Reshaping a minibinder against L-carnitine dehydrogenase

The starting design is a helical minibinder of 80 residues that rests mainly its first, second and fourth helices against L-carnitine dehydrogenase from Aeoliella. The structures and binding changes described here are computational predictions, not experimental observations.

Target sequence: MLLKPSIEQIKQLPHTYEADIPSDYLDEMGHMNVMWYTHLYGQGIRGFLNSVGFDRQYIEEQRCGTFALEKHVRYLSEVRVGENVAVYTRLVDCNGRLYHLMQYLVNETQQKLASTMETVSAHVDLNHRRMAEMPPHLTEAFEATAATHAELDWKSATCGVMGIR

Starting binder sequence: GQEEVVLVLLALLDFLFQNAPMEVGDEFFKRFSKLMKNGPNDDEYRKFLSDFLSDFGSKMSDSVREMYEDFKEDIFELLK

On the binder's first helix, D14 forms a salt bridge with target K71, F17 covers target T38, H39, G42 and Q43, and F15, Q18 and N19 line the target strand around T66 and F67. On the second helix, F29 lies against target M35, W36 and H39. On the fourth, M67 and D70 meet target R129. Each variant is built on and compared with the template, meaning the best design so far.

What happens to binding of the target when the binder carries D14Y and D70E? Predicted binding deteriorates, and the template stays. Tyrosine at binder position 14 reaches target T38, G42, A68 and M117, but gives up the salt bridge to K71. Binder E70 keeps the charge pairing with target R129, so the lost bridge is the likelier cause, though neither substitution is tested alone.

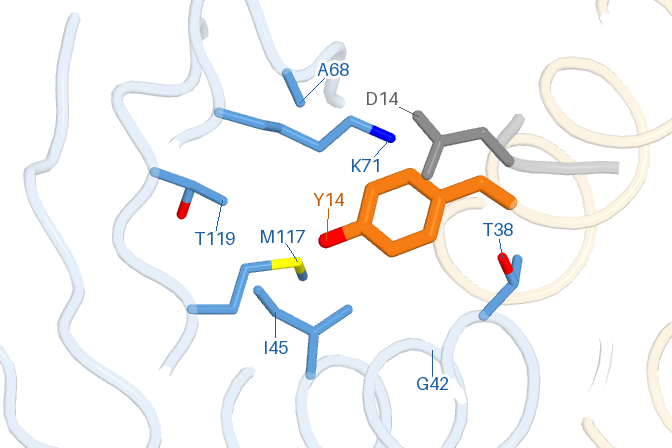
D14Y is shown with the old side chain in gray, the new one in orange, and target residues including T38, A68 and K71 in blue. In every panel, a dashed line is a polar contact in that particular model; the text follows the consensus of the predictions, so the two can differ.

How would you describe the impact of S33A and S63P on binding? Positive, according to the prediction, and both enter the template. Binder A33 only grazes target M35. Binder P63 keeps contact with target R63 and trades L126 for I59 and E60, while binder D62 also meets E60. Proline may steady the beginning of the fourth helix, but its share of the gain is uncertain.

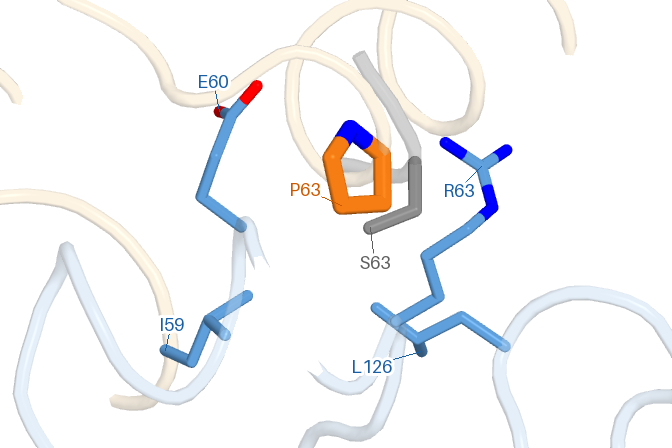
S63P is shown beside target I59, E60, R63 and L126.

Consider Q18T. Does it raise, lower, or preserve binding to the target? It lowers predicted binding sharply and is discarded. On the binder's first helix, glutamine lies against target T66 and F67. Threonine meets target I45 instead, while the backbone hydrogen bond with R46 survives. Its short side chain, branched close to the backbone, probably cannot reach the strand, and also suits a helix less well.

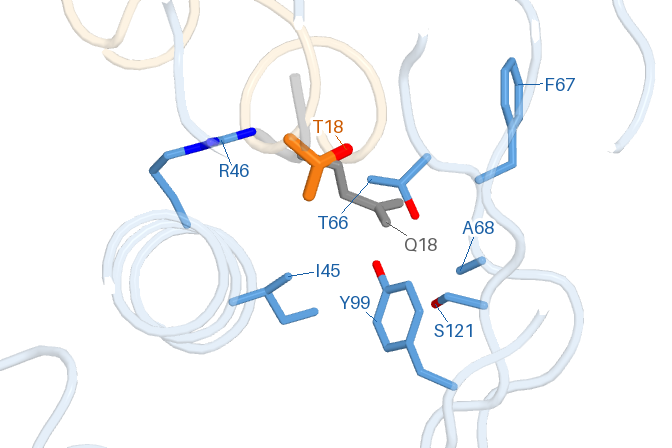
Q18T is shown among target residues including I45, R46, T66 and F67.

Classify the effect of F17L on interface affinity: enhancing, neutral, or detrimental? Enhancing, as modelled, so L17 joins the template. Of target T38, H39, G42 and Q43, leucine retains only H39. Yet its neighbors on the first helix gain: binder L10 meets target V34, binder L13 meets target T38, and binder Q18 hydrogen bonds to the backbone of target G42. Removing the bulky ring may let the helix seat better.

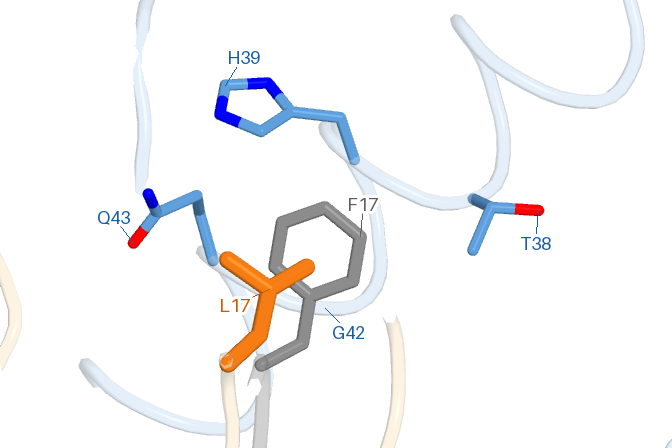
F17L is shown facing target T38, H39, G42 and Q43.

What happens to binding when the binder carries G1S and S50N? It is expected to stay about level, and neither is kept. These positions, at the binder's amino terminus and on its third helix, make no lasting contact with the target before or after. Some contacts rearrange elsewhere, with no evident net benefit.

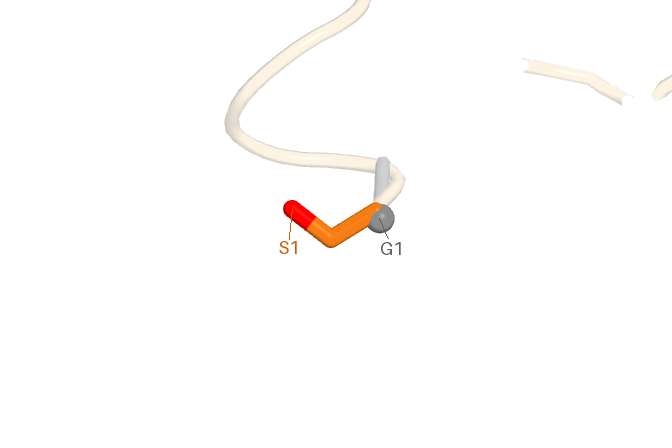
G1S is shown with the old binder laid onto the new pose and no target residue near enough to draw.

How would you describe the impact of Q18L, F32A and S61T? Negligible in the prediction, leaving the template unchanged. Binder L18 loses the hydrogen bond to target G42 but still fits against I45 and T66, suggesting that a nonpolar side chain of suitable shape can serve here. Binder A32 still touches target M35, and loop position 61 remains at the fringe of the interface.

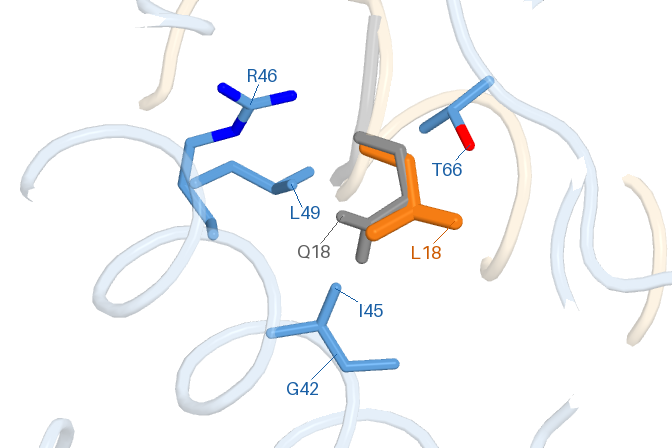
Q18L is shown with target G42, I45, R46, L49 and T66.

Consider L17H with D26Y. Does the pair raise, lower, or preserve binding? It roughly preserves predicted binding and is not adopted. Binder H17 adds a hydrogen bond to target H39 and touches G42 and Q43. On the second helix, binder Y26 leans on target H39, giving up aspartate's hydrogen bond to Q43. Binder Q18 also loses its bond to target G42, so gains and losses may cancel.

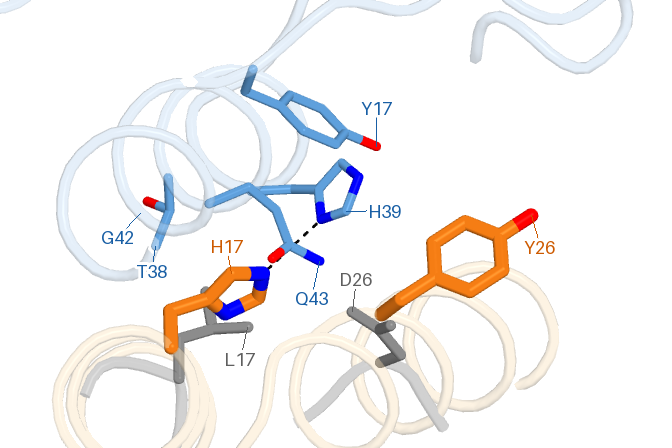
L17H and D26Y are shown near target residues including H39, G42 and Q43.

Classify the combined effect of L10H, L17M and D62N: enhancing, neutral, or detrimental? Neutral for computed affinity, so the template stands. Binder H10 keeps leucine's contacts with target V34 and M35 and adds a hydrogen bond to T38. The binder's flexible M17 lies against target H39 and G42, apparently an adequate replacement for leucine. Binder position 62 loses only a faint contact with target R63.

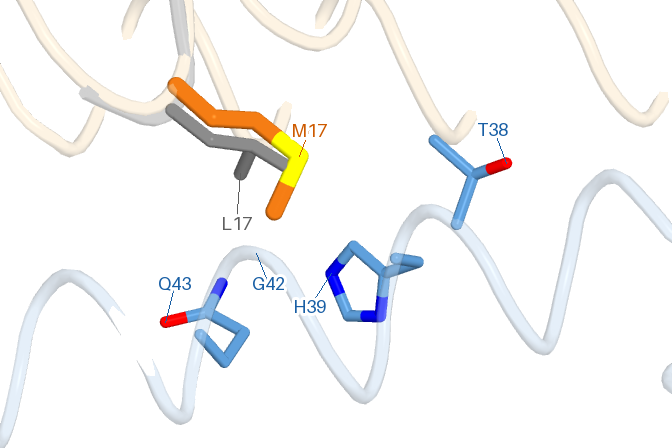
L17M is shown against target T38, H39, G42 and Q43.

What happens to binding when the binder carries M22Q, S61I and E66D? Predicted binding improves, and all three are carried forward. Binder Q22 hydrogen bonds to target Q43, where methionine has no stable partner. In the binder's loop, I61 lays a larger nonpolar surface against target I59, E60 and R63, whereas serine only brushes R63. Binder position 66 stays marginal. Either new interaction could explain the gain.

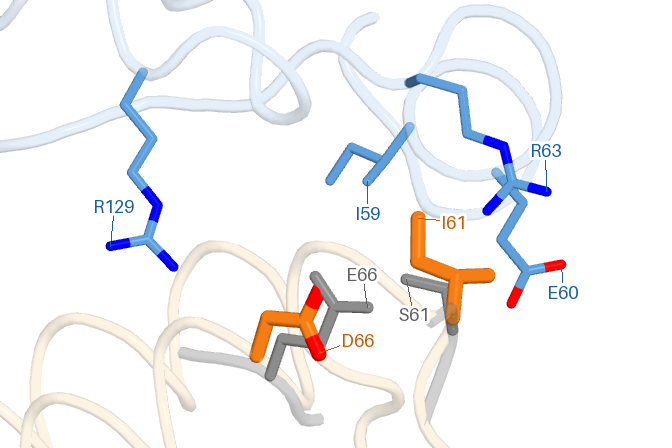
S61I and E66D are shown with target I59, E60, R63 and R129.

How would you describe the impact of L13A on binding? It is predicted to be negligible, and the template keeps leucine. Shortening this side chain on the first helix removes its contact with target T38. Meanwhile binder F29 picks up T38 and binder A33 reaches target W36, so the lost contact seems either minor or compensated.

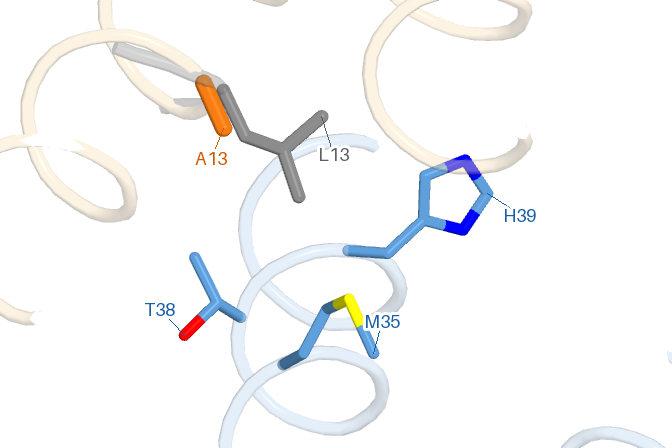
L13A is shown near target M35, T38 and H39.

Consider L17F, N19S and M67W. Do they raise, lower, or preserve binding? They lower it in the model and are dropped. Binder S19 keeps the hydrogen bond to the backbone of target T66, binder W67 adds target F67 and a bond to the L126 backbone, and binder F17 regains target Q43. These added contacts do not explain the decline. The restored phenylalanine is a reasonable suspect, since replacing it alone improves the earlier prediction.

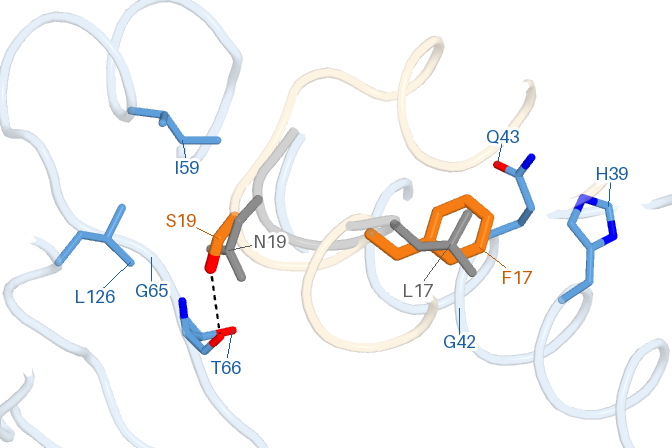
L17F and N19S are shown with target residues including H39, Q43, T66 and L126.

Classify the effect of L10W and D66E on affinity: enhancing, neutral, or detrimental? Detrimental, as computed, and neither is retained. Binder W10 touches the same target residues as leucine, V34 and M35, while binder position 66 only skims target R129 in either form. Binder Q22 loses its hydrogen bond to target Q43, although binder D26 gains one to target H39. The large ring may disturb the fit, but the two substitutions cannot be separated.

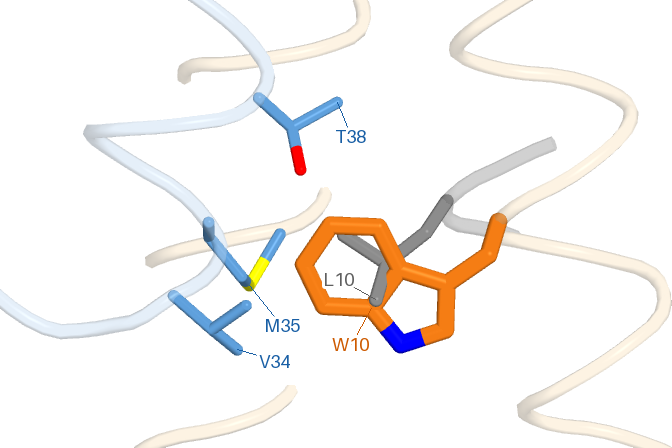
L10W is shown beside target V34, M35 and T38.

What happens to binding when the binder carries F15I, Q18F and M67Q? Predicted binding deteriorates greatly, so the template holds. Binder I15 hardly reaches target F67, on which the original aromatic ring rests. Binder F18 stays against target I45 and T66 but loses the hydrogen bond to G42 and may be too bulky. Binder Q67 leaves target R129 for F67. Any of these could contribute.

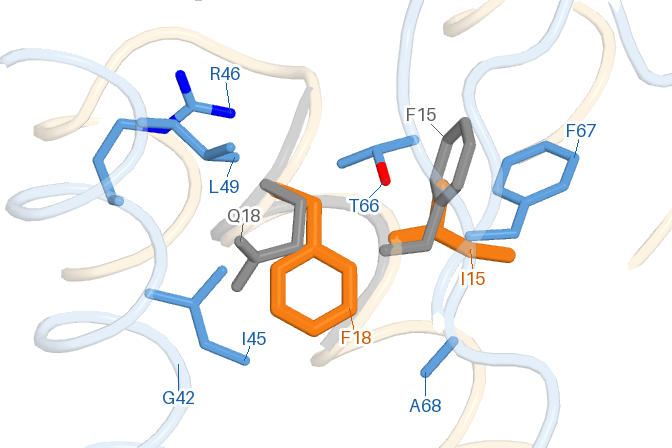
Q18F and F15I are shown among target residues including G42, I45, T66 and F67.

How would you describe the impact of F29W, F32Y and I61L? Little change in binding is predicted, and none is taken up. Binder W29 still covers target M35, W36 and H39, binder Y32 still meets M35, and binder L61 retains target I59, E60 and R63. Each substitution conserves aromatic or aliphatic character, which probably accounts for the tolerance.

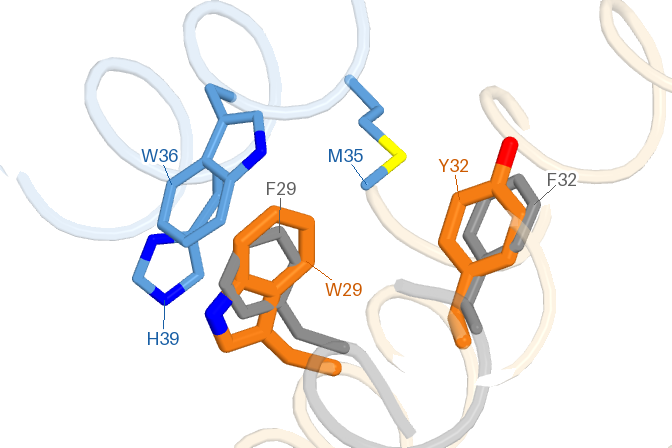
F29W and F32Y are shown against target M35, W36 and H39.

Consider Q18N, F32K and A33R. Do they raise, lower, or preserve binding? They lower modelled binding steeply and are rejected. Binder K32 still touches target M35, and binder R33 gains a salt bridge with target D24. However, binder N18, a carbon shorter than glutamine, loses target I45 and the bond to G42, while binder Q22 loses target Q43. Insufficient reach at position 18 would agree with Q18T, though the new positive charges may also matter.

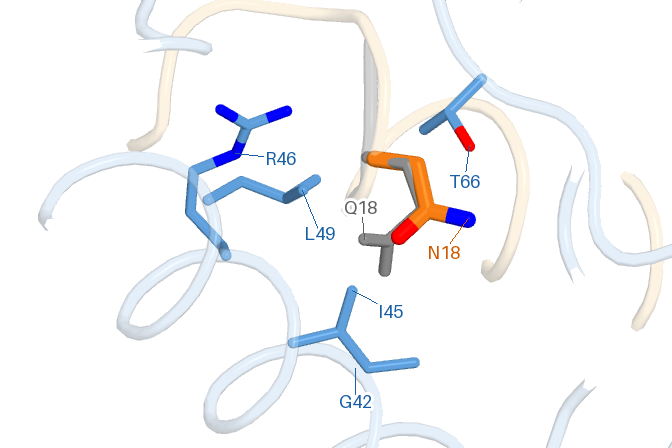
Q18N is shown with target G42, I45, R46, L49 and T66.

Classify the effect of F29M, P63L and D70Q: enhancing, neutral, or detrimental? Strongly detrimental to predicted affinity, so the template is unchanged. Binder M29 keeps the ring's partners, but binder L63 leaves target L126 and N127 for R129, and the binder's uncharged Q70 cannot maintain the salt bridge to R129. The binder shifts position, and its I61 loses target I59 and E60. Removing both proline and charge may unseat the fourth helix.

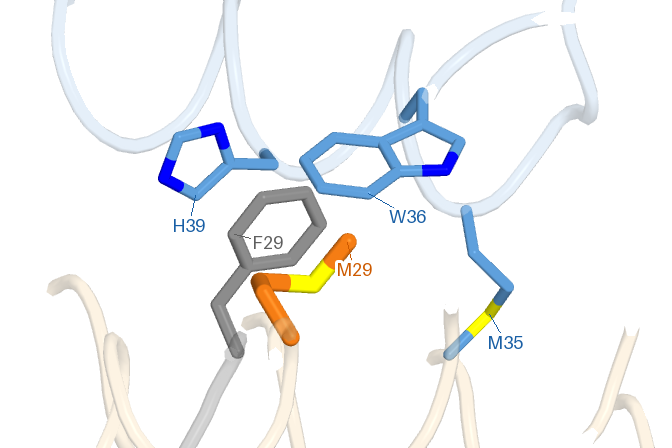
F29M is shown beside target M35, W36 and H39.

The best design overall carries F17L, M22Q, S33A, S61I, S63P and E66D. It is predicted to bind far better than the starting design, and its interface is modelled with confidence.

Final binder sequence: GQEEVVLVLLALLDFLLQNAPQEVGDEFFKRFAKLMKNGPNDDEYRKFLSDFLSDFGSKMIDPVRDMYEDFKEDIFELLK

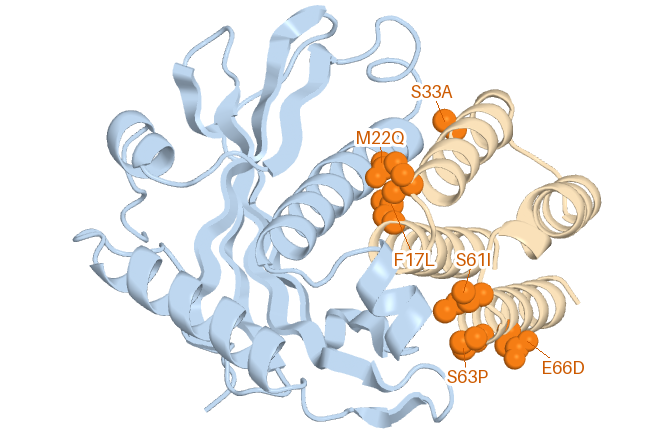
The whole final complex is shown with the target in pale blue, the binder in pale orange, and side chains that differ from the start as orange spheres.

Against this target, the predictions favor a first helix with carefully sized side chains. Binder position 17 does better with leucine than phenylalanine opposite target H39, and histidine and methionine appear tolerated. Position 18 suits glutamine, or apparently leucine, spanning target I45 and T66, whereas every variant with threonine, asparagine or phenylalanine there fares far worse. An acidic D14 facing target K71 and an aromatic F15 on target F67 seem worth keeping.

Elsewhere the evidence comes from combined substitutions. It favors a hydrogen bonding glutamine at binder position 22 for target Q43, an aromatic residue at 29 over target M35, W36 and H39, and isoleucine or leucine at 61 against target I59, E60 and R63. On the fourth helix it favors proline at 63 and an acid at 70 for target R129. The predictions argue against giving up the salt bridges to target K71 and R129, and against adding large rings to the first helix simply to make more contact.